Substitutions in a minibinder directed at Mu-like prophage protein gp16

The target is Mu-like prophage protein gp16 from Eubacteriales.

Target sequence: MPAPAKAKATAPQLRKLFCLARELGMDHEDLRGLAYNMAGVDGLSQLTRRDAMRLIDYLVDRSRKDYRPTAASRQQIYLIEKLAAELGWNDNPRRLAGFVRRTAGVAHMRWLDAAGAYRVIEGLKKMVERRKKNPVQQPVSEV

Starting binder sequence: DLLSPFTPQELPQLRFALRMALIDQRRMGPEAGVAFLQAQFPSLSRENAERLIRRQERERAAAAQ

Folding the sequences together gives this model.
């Protein structure tokens, strides 16, 4: 059996996209731009069901009351992960999550804003510098 | 020119990001729009992000008239 052509977005999916866009103050050209950026299609009629679902999920996430426009940059996230690995925390992700929660008040790195990420980076840098000064072989929290 | 650092492929992404930055600015103030835009384009200076957002505001206001 040859694979069928990909199913197009359903009328309910398109209705939901327009509803969400309206709530966010997006006009039709903005929604077309979203479809182009996320799905590579040149119009909403070209969306597959899968891509329409991804666009819906994106707009729903942005509509959340706890949405933060100042999300941490990719570079900040990379640096946090690098610094945590230098501390040997890459084998215990709960340790990084605990530090992030104490320092920035969020449960997961994906919820960091840029200010929170800056504070986490500065705290991790201080720990890395302390470790270089005193290269202790013992794990932290042993006692 | 504010747009010259962007490739033709990046321009649709920039336009979309500017629309989202305006939404965030309206809801949360001008610093939120700048922060969103810089998060999407990390090499973009704060000054140029502000200029891009102001340009987008003018273009949308002109189109609404």
């Amino acid at each position: 059996m040859p694979a069928p052509a990909k199913a197009k977005a359903t009328a309910p999916q398109l209705r939901k996209l327009f509803c969400l866009a309206r709530e966010l103050g997006m006009d039709h050209e903005d929604l077309r731009g979203l479809a182009y950026n996320m799905a590579g299609v040149d119009g909403l009629s070209q969306l597959t069901r899968r891509d329409a679902m991804r666009l819906i999920d994106y707009l729903v996430d942005r509509s959340r009351k706890d949405y933060r426009p100042t999300a941490a940059s990719r570079q900040q996230i990379y640096l946090i992960e690098k610094l945590a690995a230098e501390l040997g925390w890459n084998d215990n992700p709960r340790r990084l999550a605990g530090f992030v929660r104490r320092t920035a008040g969020v449960a997961h790195m994906r919820w960091l804003d840029a200010a929170g990420a800056y504070r986490v980076i500065e705290g991790l840098k201080k720990m890395v510098e302390r470790r270089k000064k005193n290269p202790v072989q013992q794990p932290v929290s042993e006692v | 020119d504010l747009l010259s650092p962007f490739t033709p492929q990046e321009l649709p992404q920039l336009r979309f990001a500017l629309r989202m930055a305006l939404i965030d600015q309206r809801r949360m103030g001008p610093e939120a729009g700048v922060a969103f835009l810089q998060a999407q384009f990390p090499s973009l200076s704060r000054e140029n992000a502000e200029r891009l957002i102001r340009r987008q505001e003018r273009e949308r206001a002109a189109a609404a008239q």

All structures and binding effects described here come from computation rather than measurement.

The first variant carries Arg27Lys in binder helix 1 and Phe36Tyr in helix 2. The starting design, which serves as the template, has no reliably modelled position on the target, so neither original residue has assignable contacts. The variant underperforms in silico. Its position is also uncertain, leaving the decline unexplained.

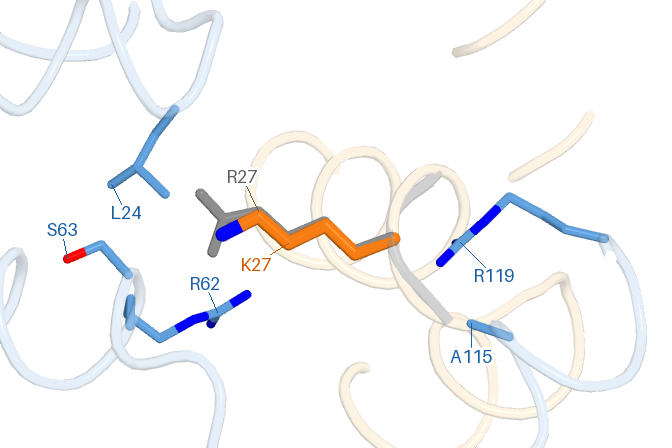
Arg27Lys near target Leu24 and Arg62, with the old side chain gray, the new one orange and target residues blue. These views use one predicted model apiece and draw its polar contacts as dashes; the text goes by what most predictions agree on, which may be fewer bonds.

Arg19Asn and Ala21Tyr alter two helix 1 residues without established partners. Predicted binding is weaker. The variant gives up a positive charge and adds a ring, but no dependable binding mode emerges to show which matters.

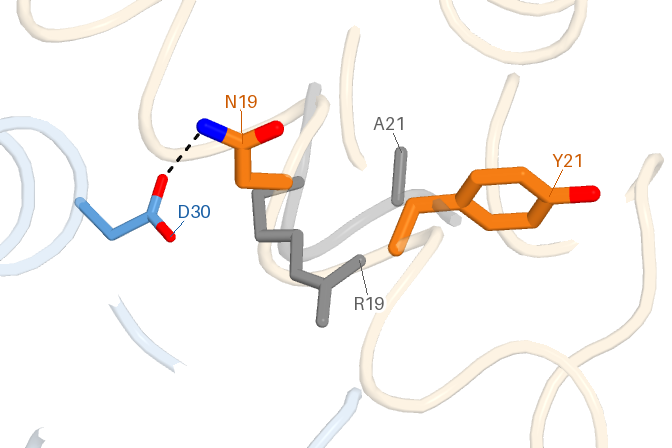
Arg19Asn and Ala21Tyr, shown with target Asp30.

Met20Asp and Met28Gly replace two helix 1 methionines whose contacts are likewise unknown. This pair comes out behind in the prediction. The complex stays ill-defined, although the loss of nonpolar surface is a plausible cause.

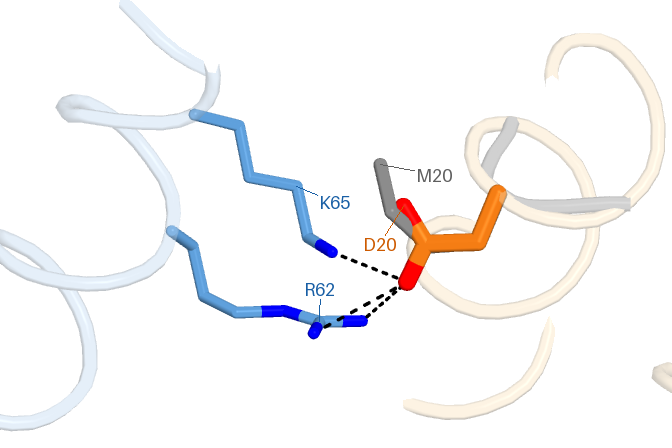
Met20Asp beside target Arg62 and Lys65.

Asp24Tyr in helix 1 is combined with Arg60Lys in helix 3, again at positions with no assigned contacts. Predicted binding is essentially unchanged. The binder still lacks a settled position, so the starting design remains the template.

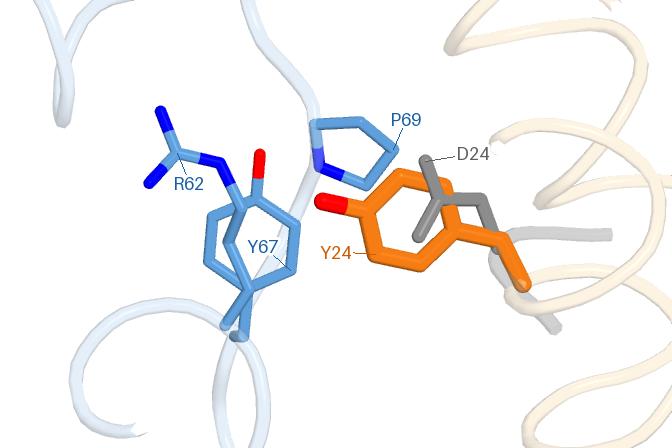
Asp24Tyr with target Arg62, Tyr67 and Pro69.

Met28Phe in helix 1 and Ala39Gly in helix 2 also change residues with no known partners. The variant greatly outperforms the template in silico and becomes the new template. A defined complex appears, with Phe28 against target Tyr67 and Pro69 and the Gly39 backbone hydrogen-bonded to target Ser73. An aromatic ring suits tyrosine and proline neighbours, and glycine may permit a close approach, but their contributions cannot be separated.

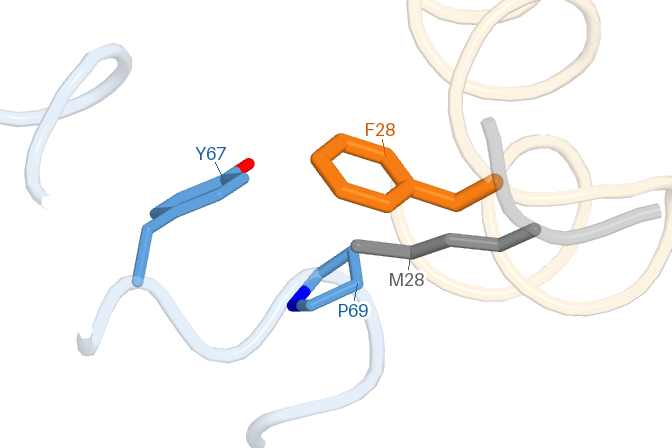
Met28Phe next to target Tyr67 and Pro69.

Glu31His and Ala35Leu lie in helix 2, where Glu31 grazes target Thr70 and Ala35 rests against it. Together they are predicted to be severely damaging. The binding mode is no longer defined. The branched leucine may fit poorly beside Thr70, though the histidine could also be responsible.

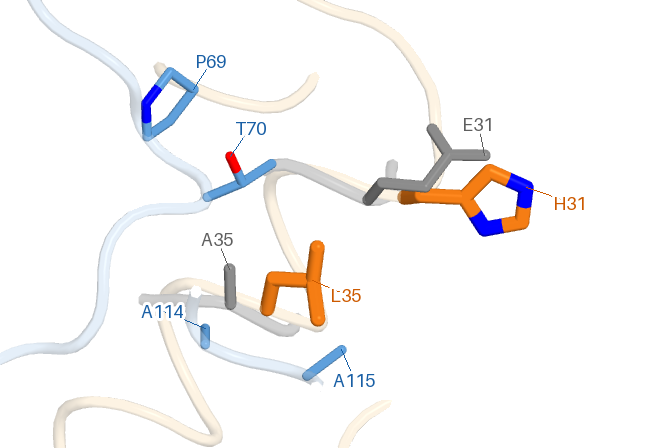
Ala35Leu and Glu31His with target Pro69, Thr70, Ala114 and Ala115.

Ile23Glu and Phe28Leu affect helix 1, where Ile23 contacts target Met26 and Asp30, and Phe28 contacts target Tyr67 and Pro69. Predicted binding is much weaker. The binder cannot be placed reliably. Glutamate would bring negative charge close to Asp30, while leucine lacks the flat face of the ring it replaces.

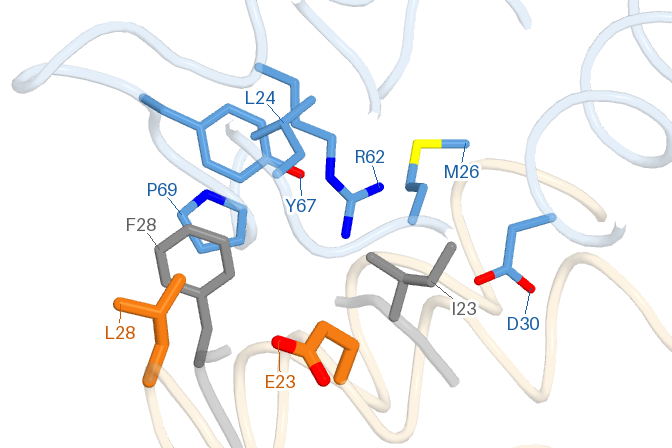
Ile23Glu and Phe28Leu with target Met26, Asp30, Tyr67 and Pro69.

Arg27Tyr changes a residue lying against target Leu24, and Phe36Asp one in marginal contact with target Tyr58 and Arg62. The variant comes out far behind in the prediction, with no trustworthy placement. Tyrosine may not reproduce the flexible reach of arginine, and aspartate may be costly at a nonpolar position in helix 2.

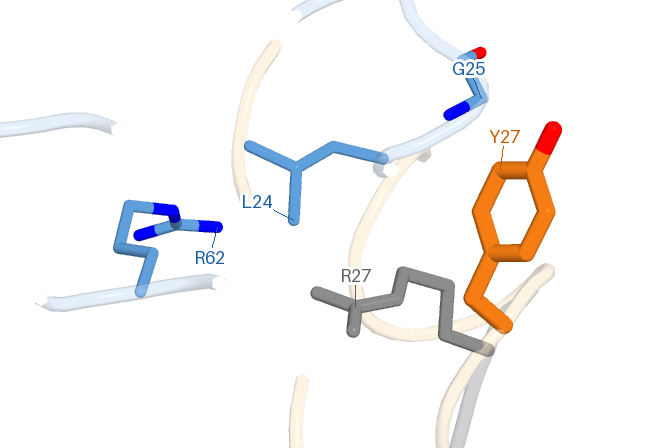
Arg27Tyr near target Leu24, Gly25 and Arg62.

Met20Asp is next paired with Pro42Thr. In the template, Met20 meets target Met26 and Arg62, while Pro42, in the loop after helix 2, meets target Gln76 and Leu79. The pair underperforms badly in silico, and the complex loses definition. Both substitutions make a nonpolar contact residue more polar, which probably disfavors its burial.

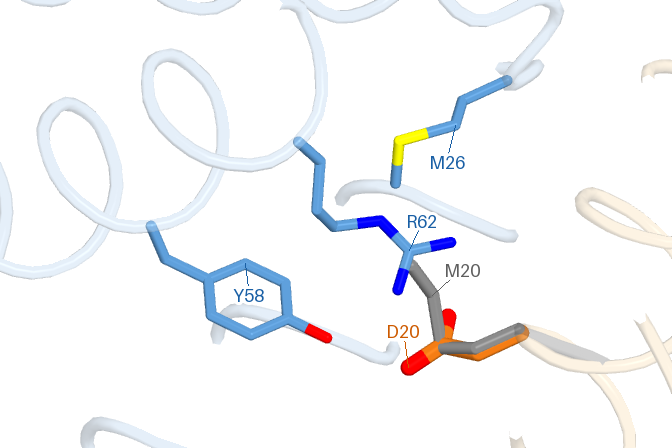
Met20Asp with target Met26, Tyr58 and Arg62.

Ile23Leu, Gly39Ser and Pro42Asn alter the binder residues adjoining target Met26 and Asp30, Ser73, and Gln76 and Leu79, respectively. The combination is predicted to be highly damaging. No new contacts can be assigned. Leucine preserves nonpolar character, so suspicion falls more on the added side chain at 39 or the lost proline, although none is tested alone.

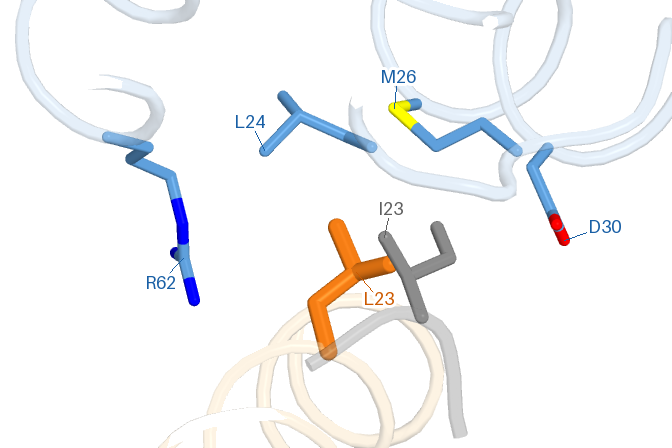
Ile23Leu among target Leu24, Met26, Asp30 and Arg62.

Arg27Ala shortens the side chain beside target Leu24, and Gly39Glu replaces the glycine whose backbone bonds to target Ser73. Predicted binding is far weaker, and the binder's position becomes uncertain. Alanine probably cannot reach Leu24, and glutamate may crowd the approach to Ser73.

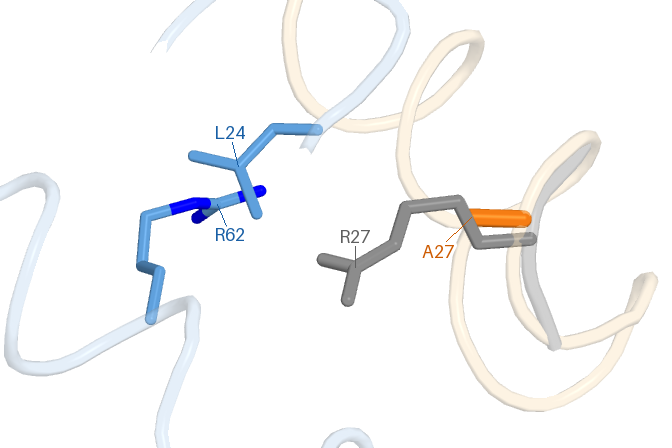
Arg27Ala beside target Leu24 and Arg62.

Gly39Glu recurs with Gln40Asn and Leu44Met, around the end of helix 2. Gly39 bonds to target Ser73, whereas Gln40 and Leu44 only brush target Gln75 and Tyr118, respectively. This variant falls well behind the template in the prediction and has no clear binding mode. Because the other two changes are conservative and peripheral, the glutamate is the likeliest cause.

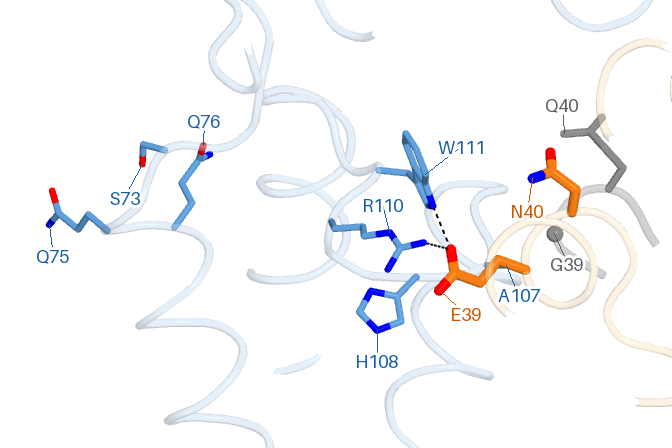
Gly39Glu and Gln40Asn with target Ser73, Gln75 and Gln76.

Asp24Leu replaces a residue that forms a salt bridge with target Arg62 and a hydrogen bond with target Tyr67. It is joined by Ala32Leu, where the alanine touches target Pro69. The variant markedly underperforms in silico. Its interface is unresolved, but leucine can make neither polar bond of Asp24 and may be too large at position 32.

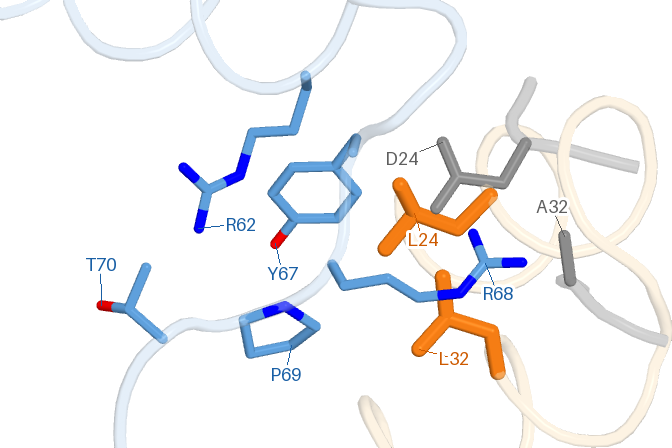
Asp24Leu and Ala32Leu with target Arg62, Tyr67 and Pro69.

Phe16Tyr and Phe28Asn modify two helix 1 rings, the first lying against target Gly33, Leu34 and Asn37, the second against target Tyr67 and Pro69. Predicted binding is much weaker, although the complex remains defined. Tyr16 keeps Leu34 and Asn37 and hydrogen-bonds to target Tyr58, while Asn28 retains only Pro69. Binder Arg27 gains a hydrogen bond to the backbone of target Glu23, but binder Asp24 loses its bond to Tyr67. The new bonds apparently fail to offset the reduced contact with Tyr67, though the hydroxyl on Tyr16 may carry its own cost.

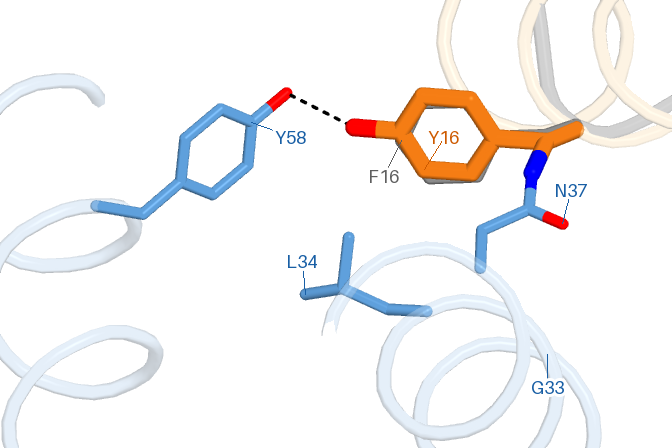
Phe16Tyr with target Gly33, Leu34, Asn37 and Tyr58.

Arg27Pro and Ala35Leu change the residues in contact with target Leu24 and Thr70, respectively. A severely damaging effect is predicted, with no dependable placement of the binder. Proline lacks a backbone amide hydrogen and may distort helix 1, adding to any poor fit of Leu35.

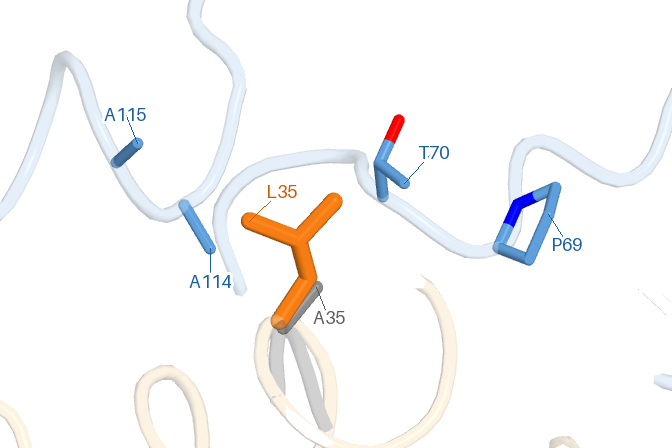
Ala35Leu near target Pro69, Thr70, Ala114 and Ala115.

Ala32Trp and Ala35Leu enlarge two helix 2 alanines that face target Pro69 and Thr70. The variant comes out far behind in the prediction. Its binding mode is unclear, and crowding against this target loop is a reasonable inference. Leu35 recurs in underperforming variants, but never on its own.

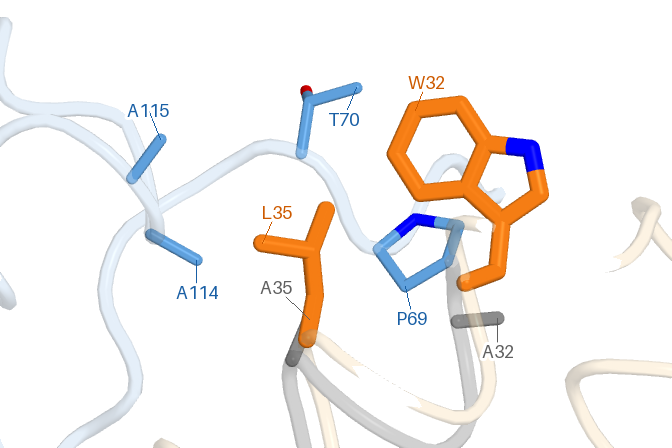
Ala35Leu and Ala32Trp with target Pro69, Thr70, Ala114 and Ala115.

Arg19Tyr replaces a helix 1 residue that contacts target Glu29 and forms a salt bridge with target Asp30, while Ala35Tyr replaces the alanine against target Thr70. Predicted binding is much stronger, and this variant becomes the template. Tyr19 hydrogen-bonds to Glu29 and lies along target Glu29, Asp30, Gly33 and Leu34. Tyr35 keeps the Thr70 contact, so size alone does not explain the Leu35 results.

The binder also shifts, bringing its Pro12 to target Asn37 and its Phe16 to target Met38 and Leu55. Binder Met20 leaves target Met26, binder Arg26 loses a hydrogen bond to the backbone of target Gly25, and the bond from Gly39 to target Ser73 disappears. Broader packing along helix 1 probably outweighs these losses, though neither tyrosine is tested alone.

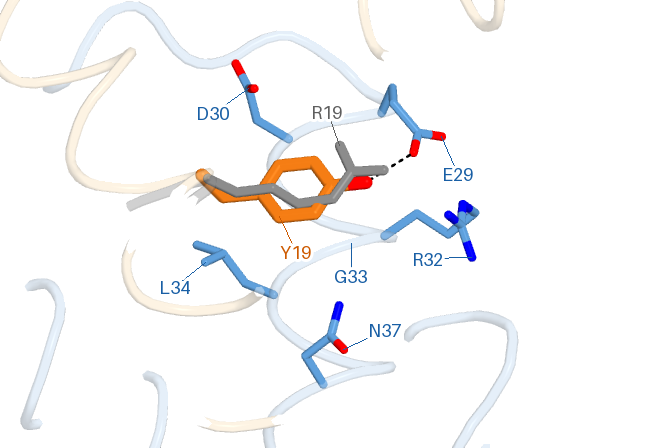
Arg19Tyr with target Glu29, Asp30, Gly33 and Leu34.

Tyr35Ala restores the alanine facing target Thr70. It comes with Phe36Leu, whose original ring lightly touches target Tyr58, Arg62, Tyr67 and Pro69, and Asn48Asp, at a helix 3 position with no persistent target contact. The set is predicted to be advantageous and is retained. Ala35 still meets Thr70, Leu36 grazes only Tyr58 and Arg62, and Asp48 gains no steady partner.

Elsewhere, binder Gln38 reaches target Tyr118, Gly39 regains its bond to target Ser73 and Pro42 contacts target Gln76, while Pro12 leaves target Asn37 and Met20 leaves target Arg62. Smaller side chains may let helix 2 settle closer. The result also suggests that Tyr19 mattered more than Tyr35 in the preceding gain.

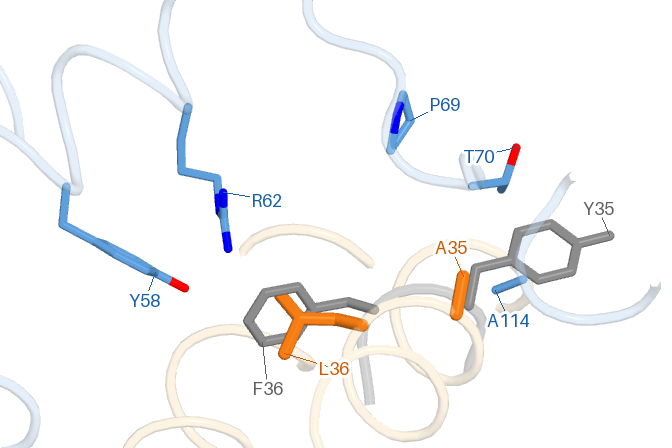
Tyr35Ala and Phe36Leu with target Tyr58, Arg62, Pro69 and Thr70.

This variant is the best overall and far outperforms the starting design in silico, with a confidently modelled interface. It carries Arg19Tyr, Met28Phe, Phe36Leu, Ala39Gly and Asn48Asp.

Final binder sequence: DLLSPFTPQELPQLRFALYMALIDQRRFGPEAGVALLQGQFPSLSREDAERLIRRQERERAAAAQ

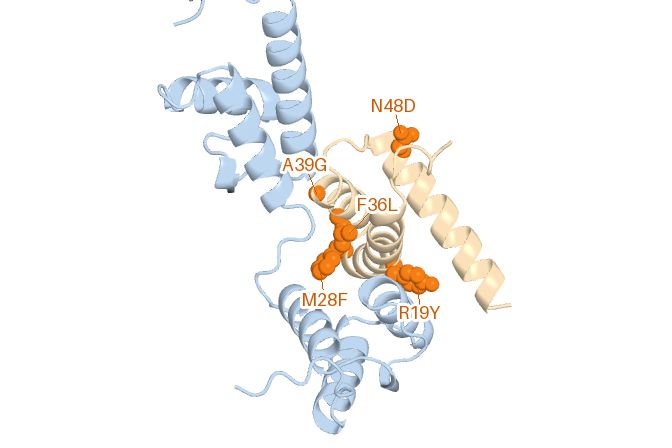
The final complex, with the target pale blue, the binder pale orange and side chains that differ from the start as orange spheres.

The predictions favor aromatic and nonpolar side chains along binder helix 1. Phe16 covers target Leu34, Asn37, Met38, Leu55 and Tyr58; Tyr19 spans target Glu29 to Leu34; and Phe28 meets target Tyr67 and Pro69. Between them, Met20 contacts target Leu34 and Tyr58, and Ile23 contacts target Met26 and Asp30. Charged residues add polar links: binder Arg26 pairs with target Asp30, Arg60 with target Asp27 and Asp30, Asp24 with target Tyr67, and Arg27 with the backbone of target Arg62.

Along helix 2 and the following loop, the predictions favor alanine at 32 and 35, glycine at 39 beside target Ser73, and proline at 42 against target Gln75, Gln76 and Leu79. They disfavor acidic residues at 20, 23 and 39, loss of the ring at 28, replacement of Arg27 or Pro42, large side chains at 32 and leucine at 35. Because every variant combines substitutions, each of these preferences remains an inference.